Mutations in a nanobody directed against an ATP-cone domain-containing protein

The target, an ATP-cone domain-containing protein from Katanobacteria (possibly a single domain of it), has the sequence: MIIVKRKGHTEEYNPQKLYASVYAACLSAGESEEKAEEAAEAVTGQLTPWIREQEEVSSGAIARQAMAALTKRSPKAAFLYENHRDLS

The starting nanobody has the sequence: QVQLQESGGGLVQAGGSLRLSCAASGRTDSIFAMGWFRQAPGKEREFVAAVLWDIGITYYADSVKGRFTISRDNAKNTVFLQMNSLKPEDTAVYYCAGSTRQSSLRRAEVYDYWGKGTQVTVSS

Folding the sequences together gives this model.
């Protein structure tokens, strides 16, 4: 169990939230659903091993790593990711 | 370790509706996503819909958007596919699938668990 610290709260790491957040950022940048899925898979797959090496990690640290990974694929999506909320 | 059982298939007239169910049992705490796929005779298995198990975010193939709705009931470990405005081209065996991997939800090969399938036949 890996603890994510977020503004004075803690929660267990859930890769589904990261996947959905990256996906939404890509759609907001105008990318196709196929590209959004590819990016979400790649970013989540890249970060999850790193996150699981930690006993705890901040949501800010996760966000910075996700933005860095996403920038290689879509700079616009990376910018929008910073301001994205996980809503459906 | 995860077993999936579909139900709800059958014969329906074009324009009609069906509701498919998929009951999951076993080690369901490891599920990342559940999905529905379909396979018509002579065709490749194709993506229909998926849901992220814990958080409920849904994804659809373009061909079914606005007509089909995937949903889940975590208390019952069950996934549903409400199929409205059915067309003859929706005729297929529908498969429930589960993935424990953080991968593309539209690709069948990333799903680790599969049900036996349920036949949906839409008459014109």
């Amino acid at each position: 169990m890996i603890i994510v610290k977020r503004k004075g709260h803690t929660e267990e790491y859930n890769p589904q939230k990261l996947y959905a957040s990256v996906y939404a950022a890509c759609l907001s940048a105008g990318e196709s659903e196929e590209k959004a899925e590819e990016a979400a898979e790649a970013v989540t797959g890249q970060l999850t091993p790193w996150i699981r090496e930690q006993e705890e990690v901040s949501s800010g640290a996760i966000a910075r790593q996700a933005m860095a990974a996403l920038t290689k694929r879509s700079p616009k999506a990376a910018f929008l990711y910073e301001n994205h909320r996980d809503l459906s | 370790q995860v077993q999936l059982q579909e139900s709800g298939g059958g014969l329906v007239q074009a324009g009609g509706s069906l509701r498919l169910s998929c009951a999951a049992s076993g080690r369901t705490d490891s599920i990342f996503a559940m999905g529905w796929f379909r396979q018509a005779p002579g065709k490749e298995r194709e993506f229909v819909a998926a849901v992220l198990w814990d958080i409920g975010i849904t994804y659809y193939a373009d061909s079914v958007k606005g007509r089909f709705t995937i949903s889940r009931d975590n208390a019952k470990n069950t996934v549903f596919l409400q199929m409205n405005s059915l067309k003859p081209e929706d005729t297929a065996v529908y498969y429930c699938a589960g993935s424990t991997r953080q991968s593309s939800l539209r690709r069948a090969e990333v799903y680790d668990y599969w049900g036996k399938g349920t036949q949906v036949t839409v008459s014109s």

The site is largely helical. On one side lie the target's Asn14, Pro15, Gln16, Lys17, Tyr19, Ala20 and Tyr23, met mainly by the nanobody's CDR1 and CDR2 loops. On the other is an acidic stretch bearing Glu33, Glu37, Glu38 and Glu41, followed by Thr44 and Gly45, which faces mainly CDR3. Nanobody residues are numbered sequentially along the chain, not by an antibody scheme.

All structures and effects on binding described here are a prediction model's plausible estimates, and none has been measured. Each mutant is made from, and compared with, the template, meaning the best design up to that point.

(1) Mutating Leu52 to His in CDR2 gives a mutant that is predicted to bind more weakly. In the template, the leucine packs against the target's Gln16 and Tyr19, whereas the mutant has no reliable placement on the target. A flat, polar imidazole is probably a poor substitute for a branched hydrocarbon beside the tyrosine ring. The starting design remains the template.

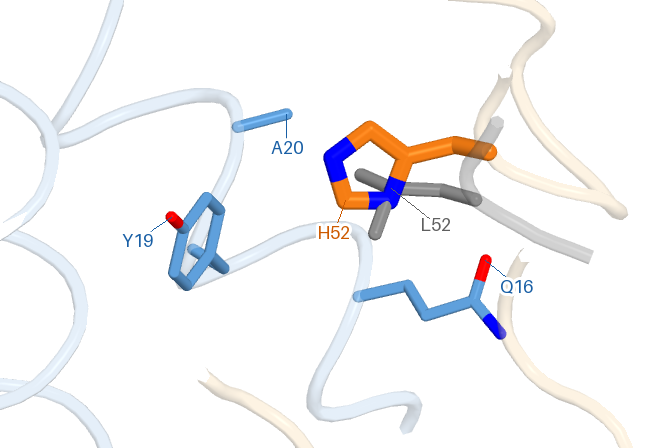
Leu52 to His beside the target's Gln16, Tyr19 and Ala20, with the old side chain in gray, the new one in orange and target residues in blue. These views use one predicted model apiece and draw its polar contacts as dashes; the text counts only contacts that most of the models share.

(2) With Val110 to Thr in CDR3, predicted binding is improved. Neither residue makes a lasting contact with the target, so the interface does not explain the gain. Threonine keeps valine's shape while exchanging a methyl for a hydroxyl, which might suit the loop or its exposure to solvent. This mutant becomes the template.

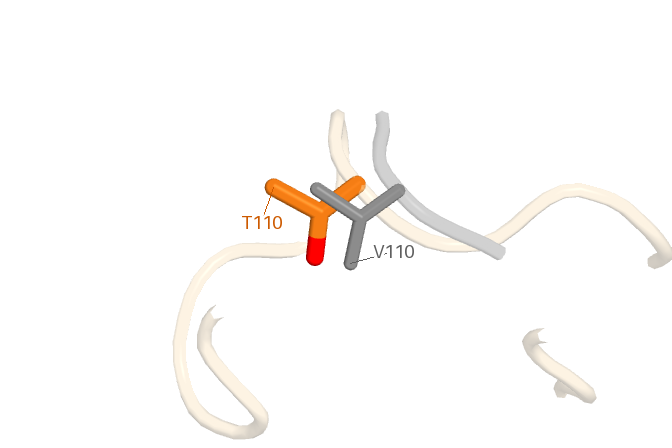
Val110 to Thr, with no target residue near enough to be drawn.

(3) Phe32 to Ser, in CDR1, is strongly disfavored by the calculation. The phenylalanine lies against the target's Pro15, Gln16 and Tyr19, and its backbone hydrogen-bonds to Gln16. With serine, the model cannot settle on a bound arrangement. Proline and tyrosine rings are good partners for an aromatic side chain, and a small hydroxyl group would leave most of that surface uncovered.

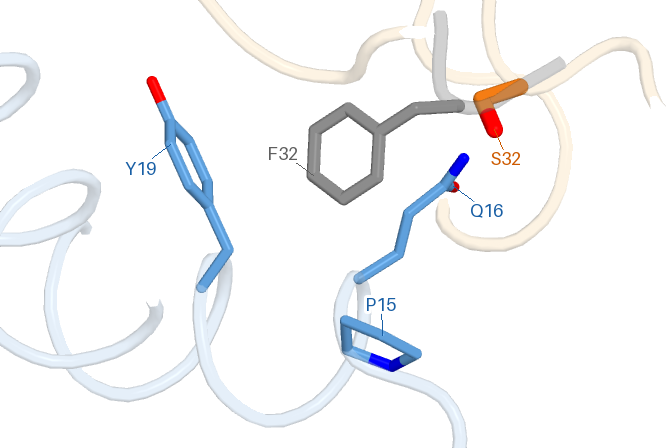
Phe32 to Ser, shown with the target's Pro15, Gln16 and Tyr19.

(4) The CDR2 mutant Asp54 to Glu underperforms in silico by a wide margin. The aspartate hydrogen-bonds to the target's Asn14 and Gln16, and it also holds Gln16 through packing and a backbone hydrogen bond. The mutant yields no trustworthy complex. Since the charge is preserved, the likely difficulty is reach: an extra methylene would carry the carboxylate past the position where it meets both amides.

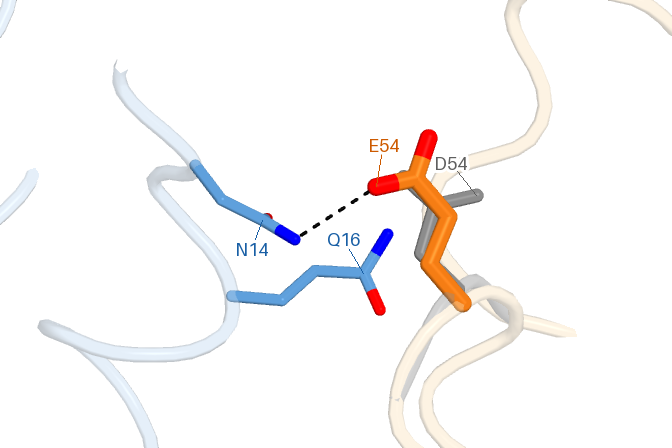
Asp54 to Glu, shown with the target's Asn14 and Gln16.

(5) Combining Leu52 to Ile in CDR2 with Leu105 to Met in CDR3 greatly reduces predicted binding. Both leucines rest on the target's Tyr19, with Leu52 also touching Gln16 and the backbone of Leu105 bonding to Glu37. The mutant's position on the target is uncertain. Both replacements remain hydrophobic, which suggests that shape matters around Tyr19, although the loss cannot be assigned to either one.

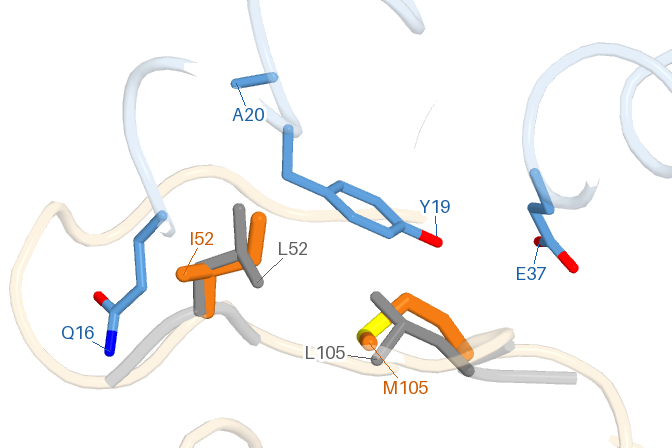
Leu52 to Ile and Leu105 to Met, shown with the target's Gln16, Tyr19, Ala20 and Glu37.

(6) Phe32 to Val gives a mutant predicted to bind far more weakly. The ring's contacts with the target's Pro15, Gln16 and Tyr19 give way to a poorly defined complex. Valine is nonpolar, unlike the serine tried earlier, but it is presumably too short to span this patch.

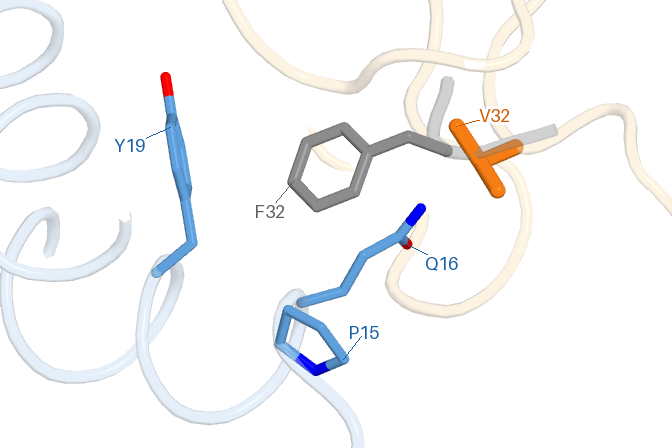
Phe32 to Val beside the target's Pro15, Gln16 and Tyr19.

(7) The calculation strongly disfavors the pairing of Ile31 to Arg in CDR1 with Leu52 to Trp in CDR2. In the template, Ile31 only grazes the target's Gln16, while Leu52 sits against Gln16 and Tyr19. No dependable binding mode emerges for the mutant. The bulky indole may crowd the space that leucine fills, but the new arginine could also contribute.

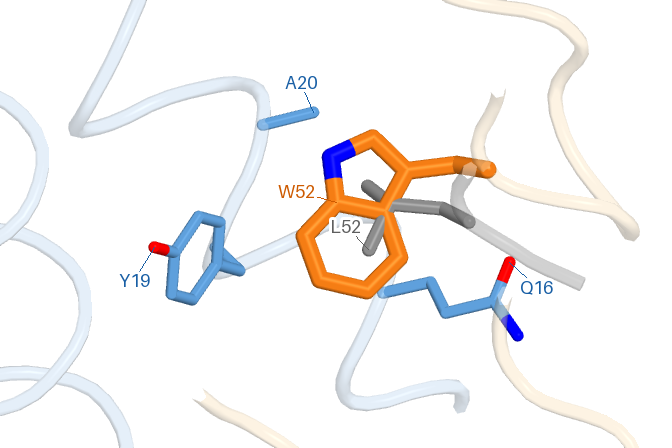
Leu52 to Trp, shown with the target's Gln16, Tyr19 and Ala20.

(8) For Phe32 to Met, predicted binding is sharply reduced. Methionine approaches phenylalanine in size and is also hydrophobic, yet the model again fails to place the nanobody with confidence. Together with the serine and valine mutants, this suggests that the target's Pro15, Gln16 and Tyr19 call for a broad, rigid ring that a flexible chain cannot imitate.

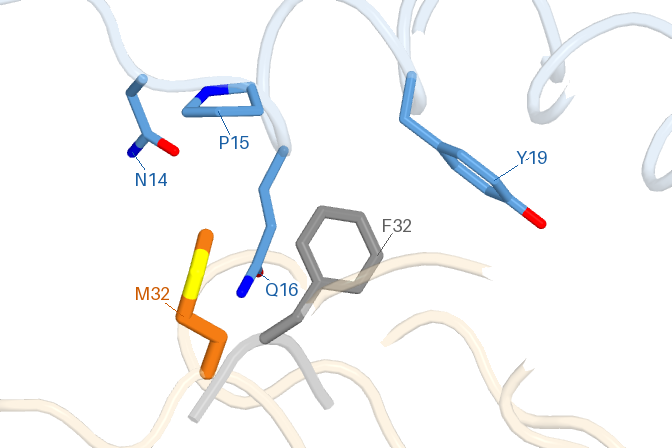
Phe32 to Met among the target's Asn14, Pro15, Gln16 and Tyr19.

(9) A mutant carrying Asp54 to Gly in CDR2 and Ser103 to Asn in CDR3 underperforms badly in silico. Its docking is unresolved. Glycine has no side chain to bond with the target's Asn14 and Gln16, and it may also loosen the loop. Ser103 hydrogen-bonds to the target's Tyr19 through its backbone, which asparagine could in principle do too. The glycine is thus the likelier cause, though the two mutations are not separated.

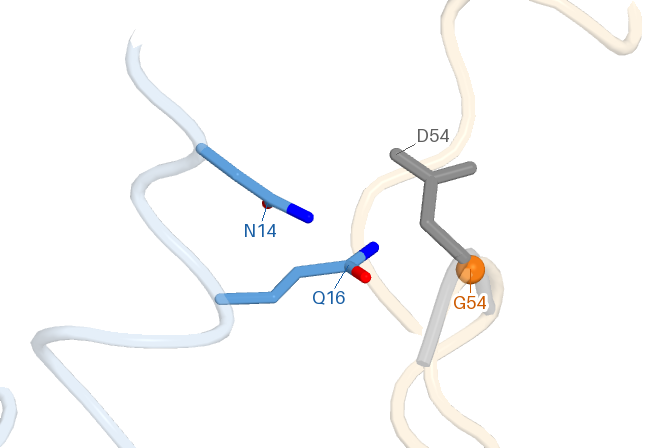
Asp54 to Gly, shown with the target's Asn14 and Gln16.

(10) Ser104 to Leu, in CDR3, is predicted to bind much more tightly. The serine forms a hydrogen bond to the target's Glu37 and a backbone hydrogen bond to Glu41, whereas the leucine packs against Glu37, Glu38 and Glu41. Glutamates have nonpolar methylene groups beneath their charged tips, and covering these may be worth more than exposed hydrogen bonds that compete with water.

The neighboring contacts shift as well. The nanobody's Gln102 gains packing on Tyr19 and Glu41, and its Arg106 gains a hydrogen bond to Tyr23. Meanwhile, Gln102 loses its hydrogen bond to the target's Thr48, and Arg107 loses a salt bridge to Glu41. Part of the benefit may therefore come from a reseating of CDR3. Leu104 joins Thr110 in the template.

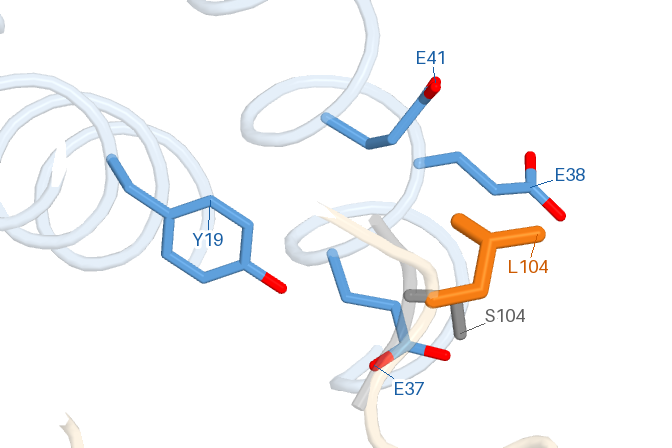
Ser104 to Leu, shown with the target's Tyr19, Glu37, Glu38 and Glu41.

(11) Asp54 to Tyr lowers predicted binding steeply. The aspartate's hydrogen bonds to the target's Asn14 and Gln16 have no dependable counterpart, because the mutant lacks a well-defined complex. Tyrosine can form hydrogen bonds, but its hydroxyl sits at the far end of a large ring. As with glutamate, the polar group is probably too far from the backbone.

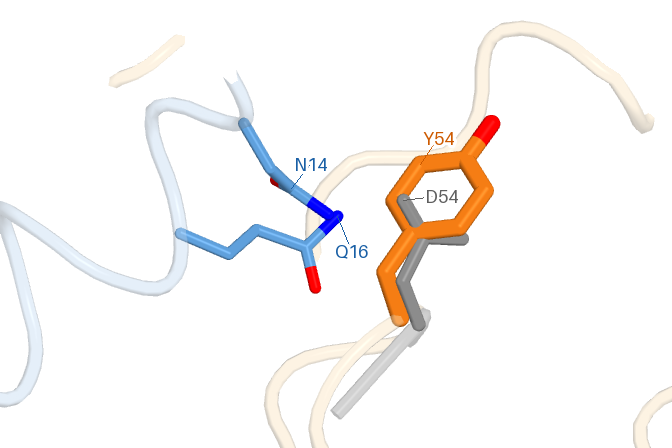
Asp54 to Tyr, laid onto the earlier design's pose beside the target's Asn14 and Gln16.

(12) Leu52 to Thr leaves the mutant far behind the template in silico. The model finds no convincing arrangement to replace the leucine's packing on the target's Gln16 and Tyr19. Threonine is shorter, more polar and branched nearer the backbone. Along with the other mutants at this position, it points to a space that suits both the shape and the nonpolar character of leucine.

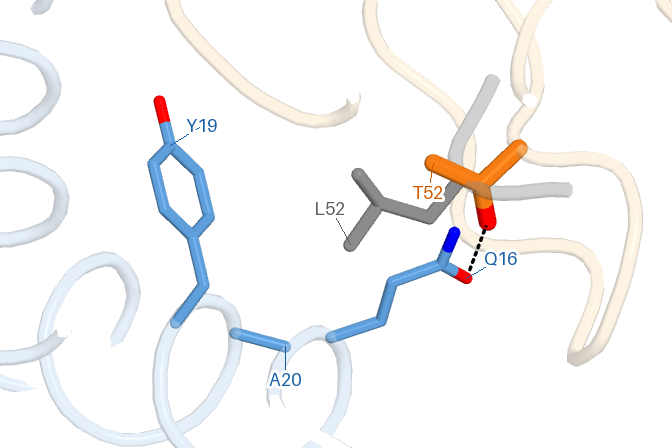
Leu52 to Thr beside the target's Gln16, Tyr19 and Ala20.

(13) With Phe32 to Asp, the nanobody is expected to bind much more weakly. Its placement on the target is again in doubt. Aspartate removes the ring and would put a charge against the largely nonpolar surface of the target's Pro15 and Tyr19. Small, hydrophobic and charged replacements all fare poorly here, so the missing ring is the simplest shared explanation.

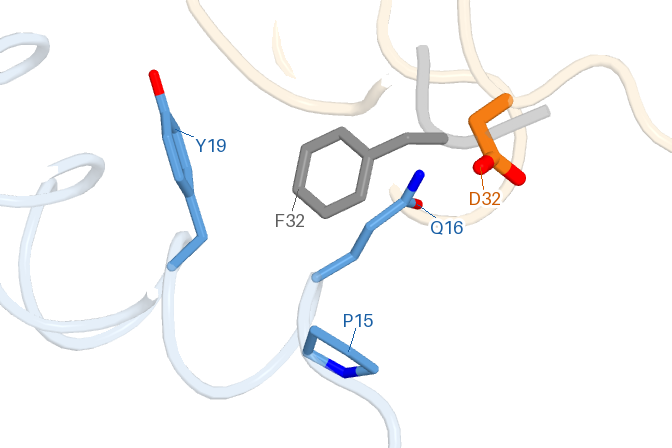
Phe32 to Asp, shown with the target's Pro15, Gln16 and Tyr19.

(14) Tyr59 to Asp, in CDR2, is heavily disfavored by the calculation. In the template, this tyrosine packs against the target's Tyr19 and Tyr23, while the mutant cannot be positioned reliably. Losing that aromatic packing is a plausible cause, and a new negative charge may also be unwelcome on so acidic a target.

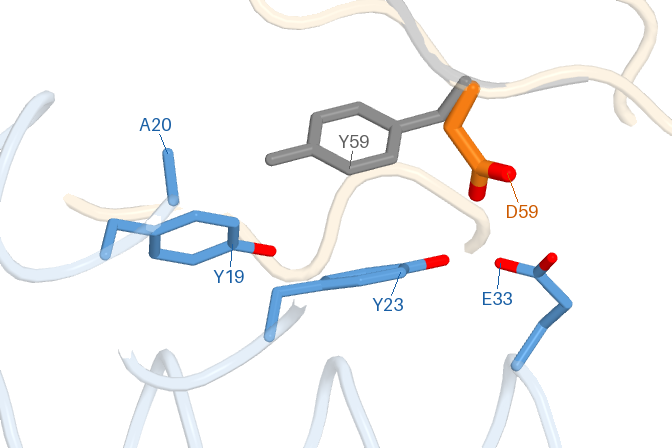
Tyr59 to Asp, laid onto the earlier design's pose with the target's Tyr19, Ala20, Tyr23 and Glu33.

(15) When Asp54 to Ser in CDR2 is combined with Gln102 to Leu in CDR3, predicted binding is reduced. Serine retains the hydrogen bonds to the target's Asn14 and Gln16, including the backbone bond, but no longer packs on Gln16. Leu102 touches Tyr19, Glu41 and Thr44, just as the glutamine does. Elsewhere, the nanobody's Phe32 loses contact with Pro15, and its Arg106 loses the hydrogen bond to Tyr23.

The fit seems a little looser, though neither mutation can be singled out. The surviving bonds support the idea that position 54 needs a short polar side chain. The template keeps Asp54 and Gln102.

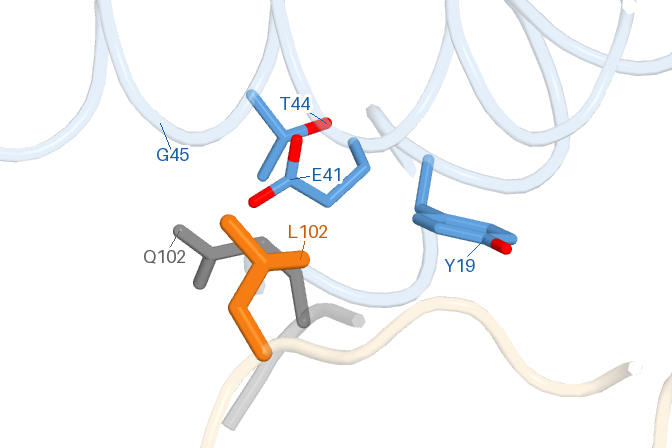
Gln102 to Leu, shown with the target's Tyr19, Glu41, Thr44 and Gly45.

(16) The mutant with Asp29 to Ser in CDR1 and Ser103 to Leu in CDR3 outperforms the template in silico. Position 29 has no persistent target contact before or after, and Leu103 keeps the serine's backbone hydrogen bond to the target's Tyr19. The nanobody's Ile57 loses its packing on Ala20. These contacts do not account for the gain. Removing a negative charge could help against an acidic target, or leucine could favor the bound shape of CDR3, but neither mutation is tested alone. Both enter the template.

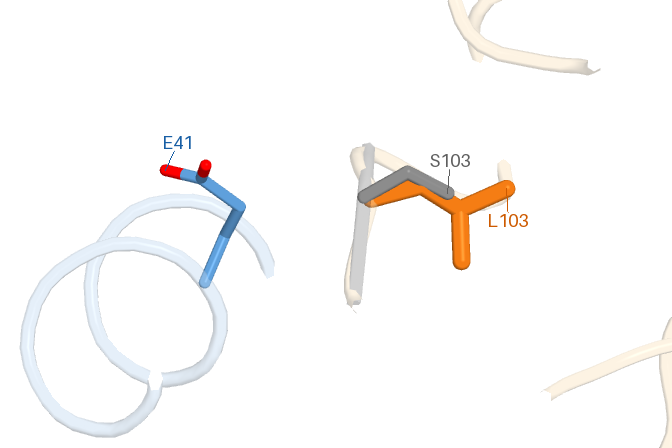
Ser103 to Leu, shown with the target's Glu41.

(17) After Gln102 to Asn in CDR3, predicted binding is essentially unchanged. The glutamine packs against the target's Tyr19, Glu41, Thr44 and Gly45. The shorter asparagine keeps Glu41 and Thr44, gives up Tyr19 and Gly45, and adds a hydrogen bond to the backbone of Glu41. The nanobody's Ile57 also regains its contact with Ala20. Gains and losses appear to balance, and the template retains Gln102.

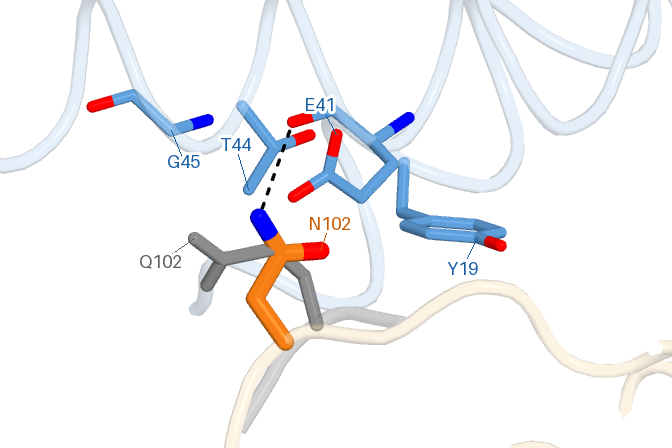
Gln102 to Asn, shown with the target's Tyr19, Glu41, Thr44 and Gly45.

The best design overall is mutant 16, which carries Asp29 to Ser, Ser103 to Leu, Ser104 to Leu and Val110 to Thr. It is predicted to bind far more tightly than the starting nanobody, and its interface is modelled with confidence.

Its sequence is: QVQLQESGGGLVQAGGSLRLSCAASGRTSSIFAMGWFRQAPGKEREFVAAVLWDIGITYYADSVKGRFTISRDNAKNTVFLQMNSLKPEDTAVYYCAGSTRQLLLRRAETYDYWGKGTQVTVSS

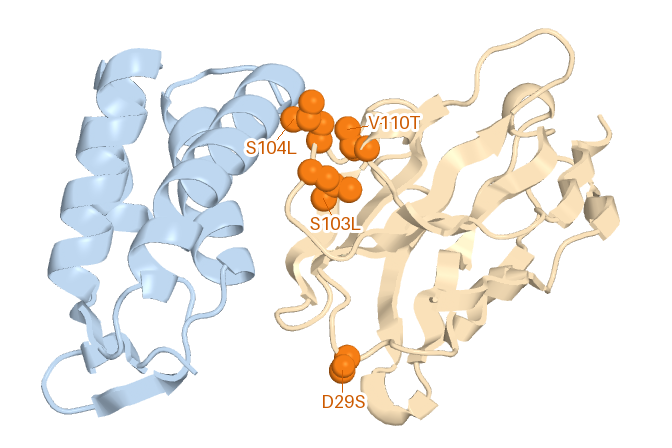
The whole final complex, with the target in pale blue, the nanobody in pale orange and the side chains that differ from the start as orange spheres.

Around the target's Gln16 and Tyr19, the predictions favor a close match in shape. They prefer the aromatic ring of Phe32 over Pro15, Gln16 and Tyr19, a leucine at position 52 against Gln16, Tyr19 and Ala20, and the ring of Tyr59 beside Tyr23. Position 54 appears to need a short polar group that bonds to Asn14 and Gln16, with aspartate the preferred choice.

Along the acidic stretch, the predictions favor a nonpolar side chain at position 104, where leucine lies across Glu37, Glu38 and Glu41. Position 102 accepts either glutamine or asparagine. In the modelled complex, Leu105 covers Tyr19, Arg106 forms salt bridges with Glu33 and Glu37, and the framework's Lys65 pairs with Glu33, although none of these is tested by a mutation of its own.

The calculations argue against removing the rings at positions 32 and 59, changing the shape or polarity of Leu52, and lengthening the side chain at position 54. Even conservative replacements can be costly in this part of the interface, whereas CDR3 and positions outside the contact surface offer more room for predicted improvement.